# Reading an antibody interface on ribosomal protein uS17c

An aromatic tyrosine sits in the tail of the target, small ribosomal subunit protein uS17c from Ochrophyta. The site also takes in neighbouring loops and strands bearing both hydrophobic and charged side chains. The binder is an antibody Fv, with a heavy chain (HC) and a light chain (LC), each numbered sequentially. All structures and binding changes here are a computational model's predictions, not experimental observations.

Target sequence: MAKKQRIGVVVSDKAEKTVTVAIKIRYQHPKYLKTLTKIKKYLVHDENSSSKIGDIILIEETAPISKRKYWKIKEIISIYQELK

Starting binder: VH: QVQLQQSDAELVKPGASVKISCKASGYKDTFPQFHWVKQKPEQGLEWIGYIIIDLDLIKYNEKFKGKATLTADKSSSTAYMQLNSLTSEDSAVYFCKMGHNQYWGQGTTLTVSS VL: DIVMTQSQKFMSTSLGNRVSVTCKASQNVGNRLAWFQQKPGQSPKTLIYSVTKRASGVPDRFTGSGSGTDFTLTINNVQSEDLAEYFCQQGYELPLTFGGGTKLEIK

Computed backbone of the complex, before any changes:
Amino acid sequence: MAKKQRIGVVVSDKAEKTVTVAIKIRYQHPKYLKTLTKIKKYLVHDENSSSKIGDIILIEETAPISKRKYWKIKEIISIYQELK
Amino acid sequence: QVQLQQSDAELVKPGASVKISCKASGYKDTFPQFHWVKQKPEQGLEWIGYIIIDLDLIKYNEKFKGKATLTADKSSSTAYMQLNSLTSEDSAVYFCKMGHNQYWGQGTTLTVSS
Amino acid sequence: DIVMTQSQKFMSTSLGNRVSVTCKASQNVGNRLAWFQQKPGQSPKTLIYSVTKRASGVPDRFTGSGSGTDFTLTINNVQSEDLAEYFCQQGYELPLTFGGGTKLEIK
């Protein structure tokens, strides 16, 4: 079974080896069948403490690393400066 | 093509406030991030702060807390910077720039004159 | 705050020459170092990000190098349109900080 992957933005980097990442989730309104968006935040393991607030990162679902951490950084897609 | 359009130049008196706008179009960013930069004549660049428009996540350079207030309107893709209690030290060109891409606004000149 | 120092405020060169603009960080900034070009009367333009990567549309005569605290922007085969001020910026920690700039003049 393929592991889930998501793209999000780092919104907090104050904890050791842990960042909080905000992700947009698209869903359909059950009554009106319109596509809607909500924002979810996840605790993400950052083994090397390499990401910073404002970074765009790819995260990947993993076996629990701690009580509340089920995600790890797969790739830092972009830092503050320009994307290529 | 991404475009950042800033509001027109302002001439104001000391003690006033001003609100500078930066409207973005043509971007593909999932979480658009707007940075603000100050440039005084013949001087370098100072980073003021940023806002992530969909999150209302705001970070300030401590030097500008109390001077600058960053806001945004998600529906119009517009970021705003309000500058309070203006003095001659606030006379500068102010730029907005998107994070994670190369696009800068054209700049807004603020002149604070007694 | 991380202080970014560009010790050369002014540089003068001739067309076709090679010039190097230096930038020193007060602490290690990893790969979070960018270079900007600002022509007179214009907004800054991103040249280099992540120390060595050229932004879209930037000629390959602009190259970035360095690591840790010491960084260099090199302009090979200088052209008349390279008349500008060049700034480095660290993106390692808030507040983001710029170098003081280096003005390049073409003889």

Each mutant is made from the running best and compared with it, beginning with the starting binder.

## The central loop and its surroundings

Judge the mutant with HC Q33I, HC H35M and LC R32L: does predicted binding drop?

Prediction: Yes, sharply. In the starting design, HC Q33 hydrogen-bonds to the backbone of target G54, and HC H35 rests against target Y80. LC R32 forms a salt bridge with target D55, hydrogen-bonds to the S50 backbone and lies against K52 and I79. The mutant cannot be placed reliably, so its contacts are unknown. Replacing polar groups with hydrophobic ones plausibly removes anchors, but no single mutation can be blamed.

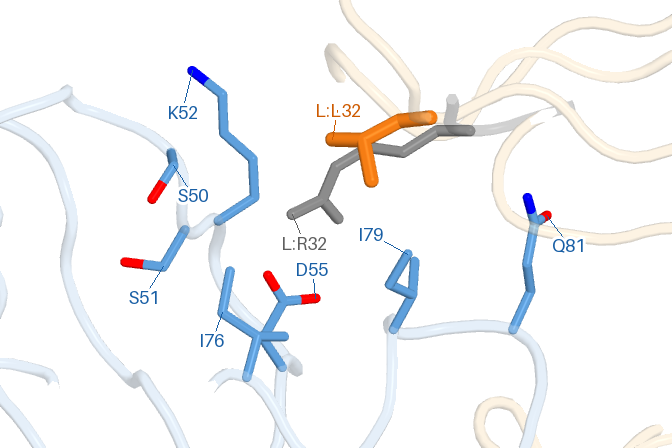
LC R32L near target S50, K52, D55 and I79, with the old side chain gray, the new one orange and target residues blue. Throughout, dashed lines are the polar contacts of just the one model drawn; a bond that most other predictions lack is treated as absent in the text.

What's the binding verdict on LC A55H?

Prediction: Indifferent, with no real change. Neither side chain at this CDR-L2 position keeps in touch with the target. Elsewhere, LC Y92 gains a backbone hydrogen bond to target K52, while LC A34 and Q89 lose hold of target Q81. These changes may offset each other, and the mutation is not kept.

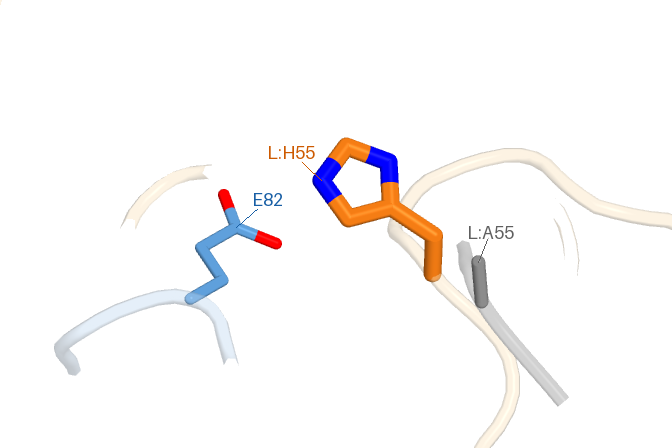
LC A55H beside target E82.

Does LC L33I lose or gain predicted affinity relative to the running best?

Prediction: Neither. This CDR-L1 leucine only grazes target Q81, and isoleucine makes no lasting contact. Exchanging similar hydrophobic side chains at the margin seems to matter little, and the leucine stays.

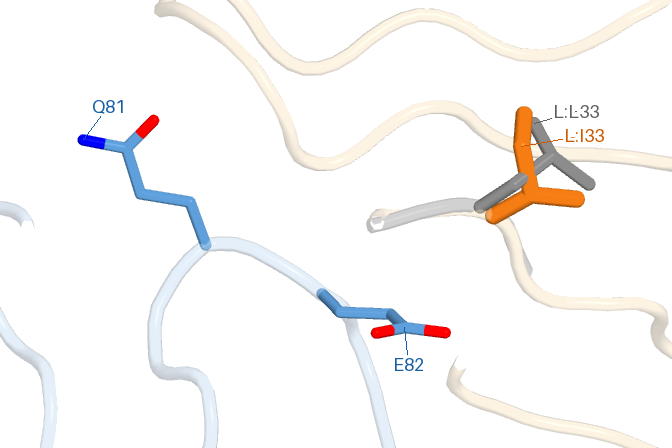
LC L33I near target Q81 and E82.

## CDR-H2 and the strand surface

Does HC L57Y weaken or strengthen modelled binding?

Prediction: It weakens binding. The leucine in CDR-H2 lies against target V11, a natural pairing of aliphatic side chains. With tyrosine, no dependable arrangement of the complex emerges. A large, rigid ring may fit poorly here, though there are no new contacts to confirm it.

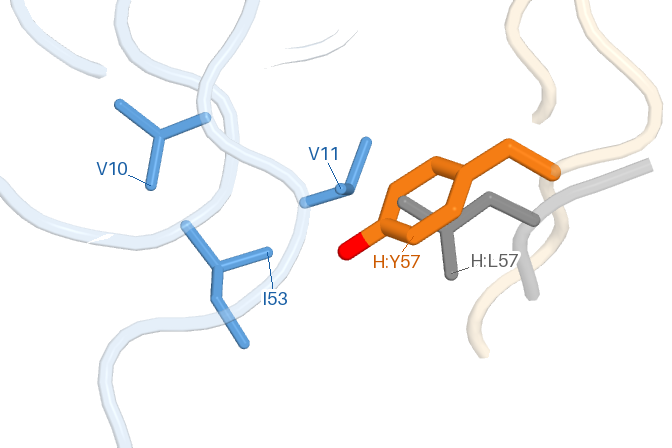
HC L57Y near target V10, V11 and I53.

Judge the HC Y50D mutant: does predicted binding drop?

Prediction: No, it holds steady. The CDR-H2 tyrosine only brushes target I53 and G54, whereas aspartate touches target Y80 and hydrogen-bonds to it. HC K97, LC F36 and LC T46 also pick up target L83. However, HC H100 loses its hydrogen bonds to the backbone of target I79 and Y80, and LC A34 leaves target Q81. The tail appears to trade one grip for another, and the mutation is left behind.

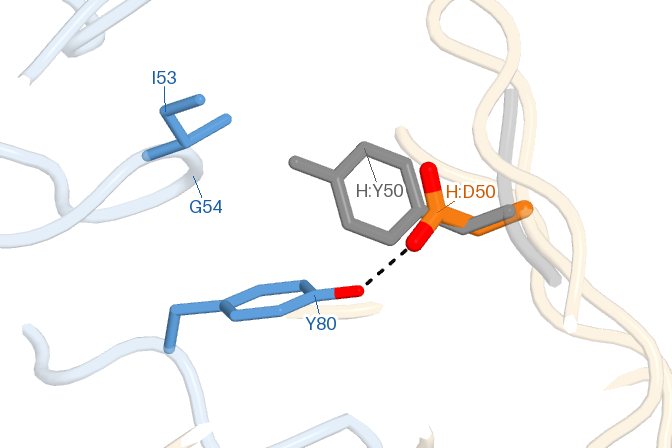
HC Y50D near target I53, G54 and Y80.

What's the binding verdict on HC Q33Y, HC L55Y and LC G91A together?

Prediction: Unfavorable, with weaker binding. HC Y33 keeps the hydrogen bond to target G54 and also leans on V9 and Y80. HC L55 touched target A22 and I39, and the tyrosine extends this to V9 and I23. LC A91 meets target Y80 and Q81, where glycine only skimmed Q81.

The cost appears in CDR-H1. HC T30 loses target K24, including their backbone hydrogen bond, and HC F31 gives up target A22 while gaining G8 and I56. The added bulk may displace this loop, so more contact at the mutated positions need not make a better interface.

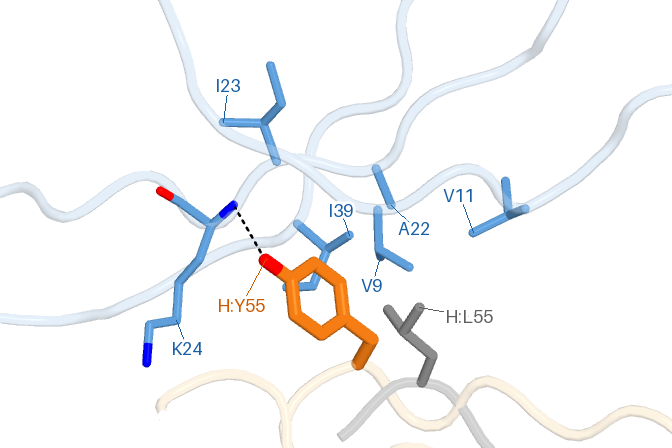
HC L55Y among target V9, A22, I23 and I39.

## CDR-H1, CDR-H3 and their neighbours

Does the mutant with HC T30Y, HC Q33I and LC R32Y lose or gain predicted affinity?

Prediction: It loses a great deal. The original residues hydrogen-bond to target K24, G54 and S50 respectively, and the arginine also pairs with target D55. The mutant's placement is too uncertain for contacts to be read. Like the first mutant, it carries HC Q33I and lacks LC R32, which casts suspicion on both changes without separating them.

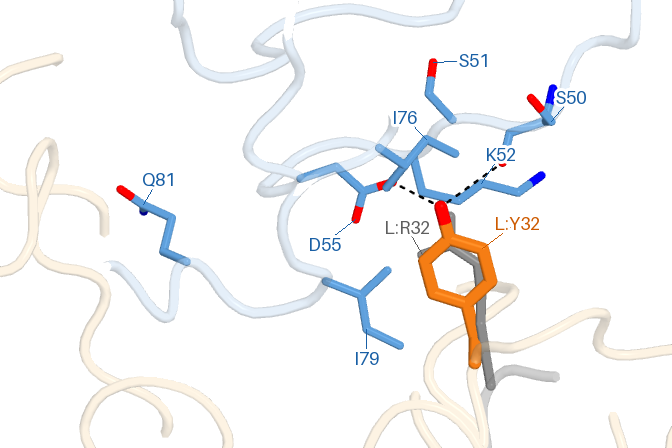
LC R32Y near target S50, K52, D55 and I79.

Do HC Q33Y, HC L55I and HC H100Y together weaken or strengthen modelled binding?

Prediction: They weaken it. HC H100, in CDR-H3, hydrogen-bonds to target S78 and to the backbone of G54, I79 and Y80, while nestling against D55 and I56. Tyrosine loses these bonds and touches only I56 and L83. HC Y33 exchanges the bond to target G54 for contact with I56, and HC I55 keeps target I39 but not A22. HC H35 and LC Q89 also let go of target Y80 and Q81.

Histidine's compact ring can donate and accept hydrogen bonds, which probably suits this exposed backbone, although its role is not isolated here.

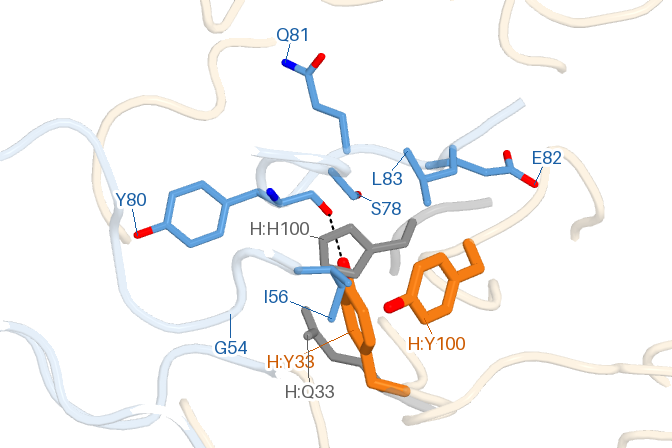
HC H100Y and HC Q33Y near target G54, I56, S78, Y80 and L83.

Judge the mutant with HC T30D, HC L55V and LC A55H: does predicted binding drop?

Prediction: No, it climbs. HC D30 preserves threonine's contact and backbone hydrogen bond with target K24, and adds a salt bridge to target R26. The smaller HC V55 moves from target A22 and I39 to V11, while HC L57 settles against target I53. LC H55 still makes no lasting contact. As with LC A55H alone, LC Y92 gains its bond to target K52, and LC A34 and Q89 lose target Q81. HC H100 also loses its backbone bond with target Y80.

Since LC A55H was neutral alone, the HC mutations are the likelier cause. An acid beside a basic patch makes chemical sense, but valine's share cannot be separated out. All three mutations enter the running best.

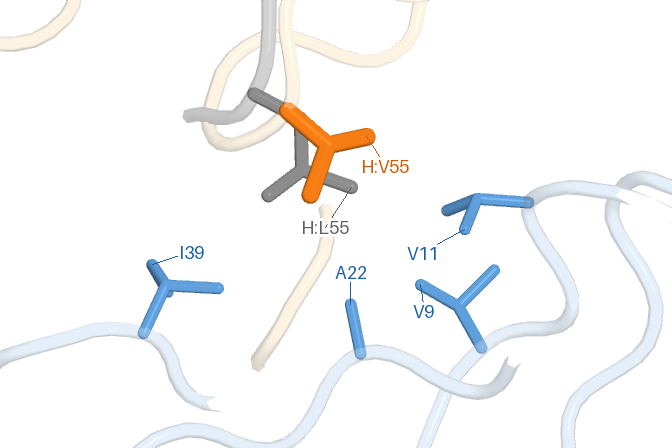
HC L55V near target V9, V11, A22 and I39.

## The rim and the target's tail

What's the binding verdict on HC Y50H, LC Y49F and LC Y92L together?

Prediction: Indifferent. HC position 50 still only brushes target I53. LC Y49, a framework residue, lay against target E82 and K84, while phenylalanine touches Q81 instead. LC L92 stays against target K52 but lacks the backbone hydrogen bond. HC Q33 gains contact with target G54, and HC D30 fits less closely against target K24. These tyrosines seem replaceable as a group, and none of the mutations is kept.

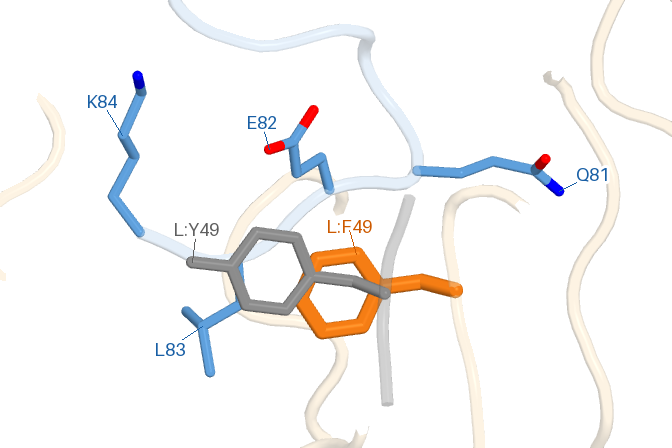
LC Y49F near target Q81, E82, L83 and K84.

Does HC G99I lose or gain predicted affinity relative to the running best?

Prediction: It loses affinity. The glycine makes no lasting target contact, whereas isoleucine reaches target Y80, and LC F36 gains target L83. But neighbouring HC H100 loses its hydrogen bond to the target G54 backbone, and LC Y49 leaves target E82. Glycine's small size and flexibility may help CDR-H3 position the histidine.

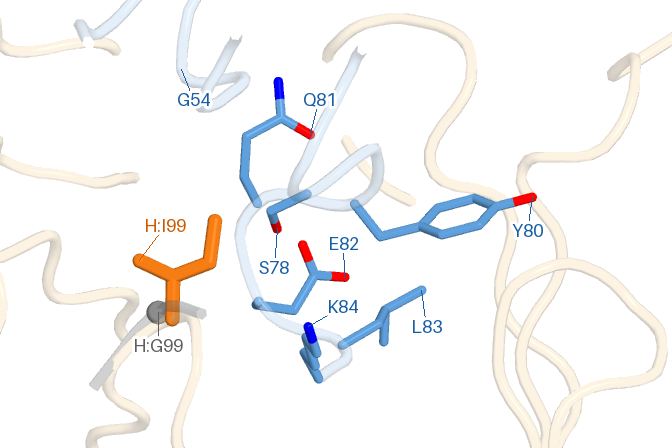
HC G99I near target G54, S78 and Y80.

## Aliphatic and charged contacts across both chains

Does HC L57W weaken or strengthen modelled binding?

Prediction: It weakens binding greatly. Leucine now rests on target I53, while tryptophan lies on V11. HC F31 loses target A22 and I23, and HC D30 loses close contact with target K24. New contacts from HC F31 to target I56 and HC V55 to target I39 evidently fail to compensate. Together with the tyrosine result, this suggests that large aromatics here disturb the fit along the strands.

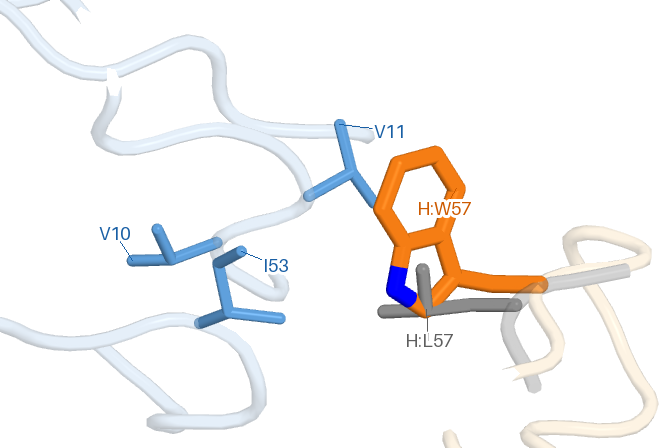
HC L57W near target V10, V11 and I53.

Judge the LC L33H mutant: does predicted binding drop?

Prediction: No, it holds steady. Neither residue engages the target consistently. As with isoleucine, this position seems to contribute little directly, and the leucine remains.

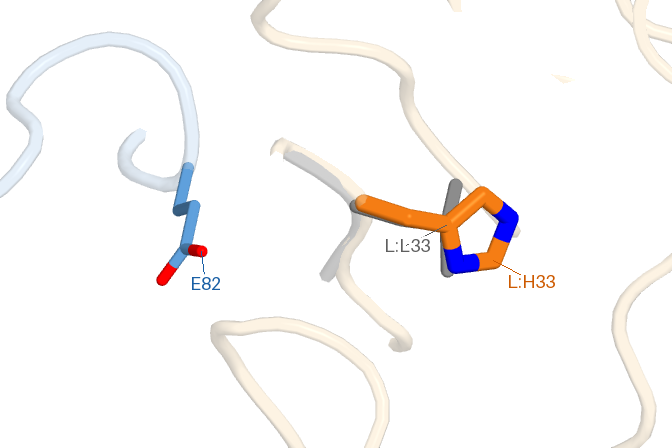
LC L33H near target E82.

What's the binding verdict on LC R32H?

Prediction: Unfavorable, with weaker binding. Histidine keeps none of arginine's contacts with target S50, K52, D55 and I79. The binder repositions, and HC H100 loses target S78 and its hydrogen bond to target G54. Shorter and mostly uncharged, histidine probably cannot replace the salt bridge to D55. This single mutation supports the suspicion raised by the leucine and tyrosine combinations, that arginine is an anchor.

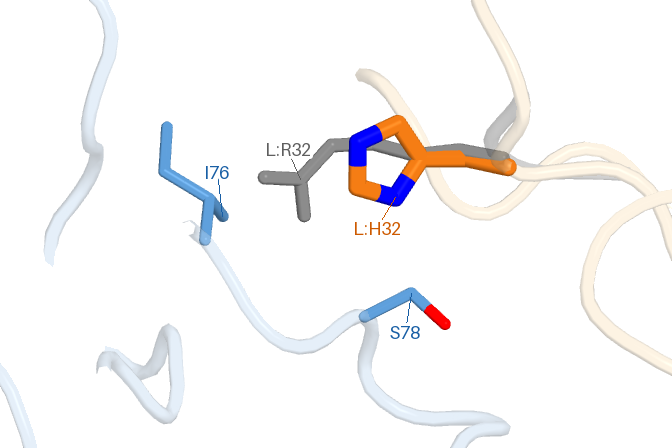
LC R32H near target I76 and S78, with the old binder laid onto the new pose.

Does HC D30E lose or gain predicted affinity relative to the running best?

Prediction: Neither. Glutamate retains the salt bridge to target R26 and the backbone hydrogen bond to K24. It fits less snugly against K24, and HC F31 loses target A22, without evident cost. Charge seems to matter more than length here, and the aspartate stays.

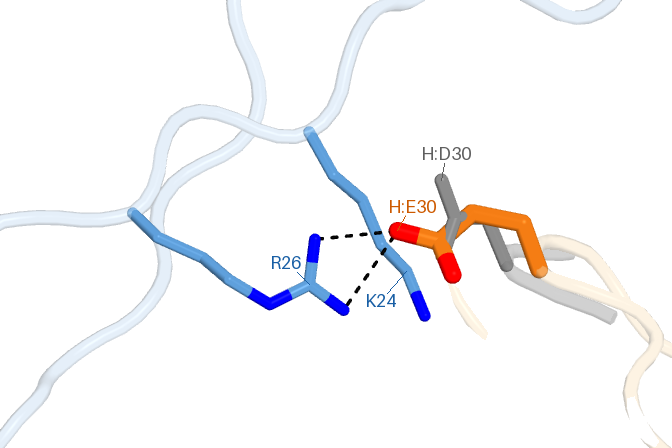
HC D30E beside target K24 and R26.

Does LC G91D weaken or strengthen modelled binding?

Prediction: It strengthens binding. The CDR-L3 glycine only grazed target Y80 and Q81, and aspartate has no lasting target contact. Instead, the binder sits differently. Target Y80 now touches HC D29 and forms a backbone hydrogen bond with HC D30, while HC V55 gains target V9. HC H100 releases target S78, and LC R32 leaves target I79. The benefit appears indirect, and the contacts do not explain how aspartate brings it about. The mutation is carried forward.

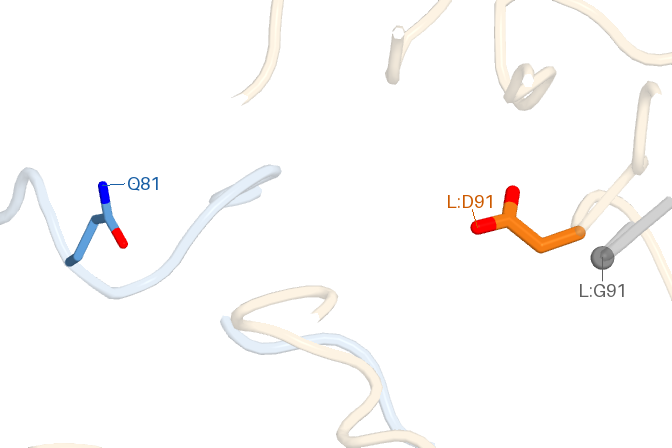
LC G91D near target Q81.

## The whole interface

The best design overall carries HC T30D, HC L55V, LC A55H and LC G91D. It is predicted to bind far better than the starting binder, with moderate confidence in the modelled interface.

Final binder: VH: QVQLQQSDAELVKPGASVKISCKASGYKDDFPQFHWVKQKPEQGLEWIGYIIIDVDLIKYNEKFKGKATLTADKSSSTAYMQLNSLTSEDSAVYFCKMGHNQYWGQGTTLTVSS VL: DIVMTQSQKFMSTSLGNRVSVTCKASQNVGNRLAWFQQKPGQSPKTLIYSVTKRHSGVPDRFTGSGSGTDFTLTINNVQSEDLAEYFCQQDYELPLTFGGGTKLEIK

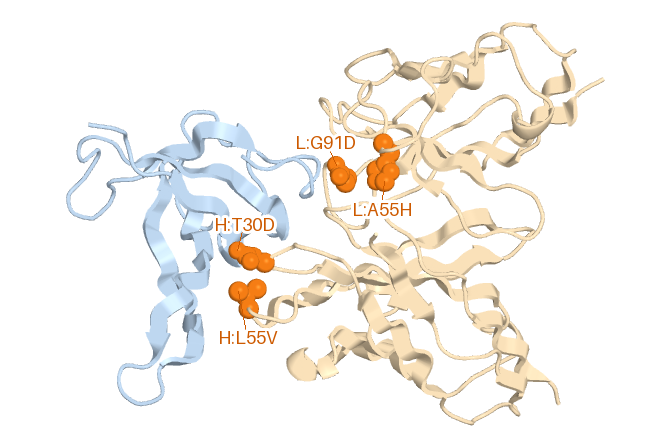
The whole final complex, with the target pale blue, the binder pale orange and side chains that differ from the start as orange spheres.

The predictions favor acidic side chains facing the target's basic patch, with aspartate or glutamate at HC 30 for R26 and HC D54 for K24. On the hydrophobic strands, they favor HC F31 against target V9, A22 and I23, with modest aliphatic neighbours: HC V55 on target V9 and V11, and HC L57 on target I53.

At the central loop, they favor the long, positive LC R32 for target D55 and S50. They also favor the compact, hydrogen-bonding HC H100 for the backbone of target G54 and Y80, with glycine beside it at HC 99. Aspartate at LC 91 appears to help indirectly, while LC 33, LC 55 and HC 50 tolerate the substitutions tried.

The changes to avoid, by these predictions, are large aromatics at HC 57, bulk at HC 99 and loss of the arginine at LC 32. Replacing HC Q33 or H100 also looks risky, though that evidence comes only from combined mutations.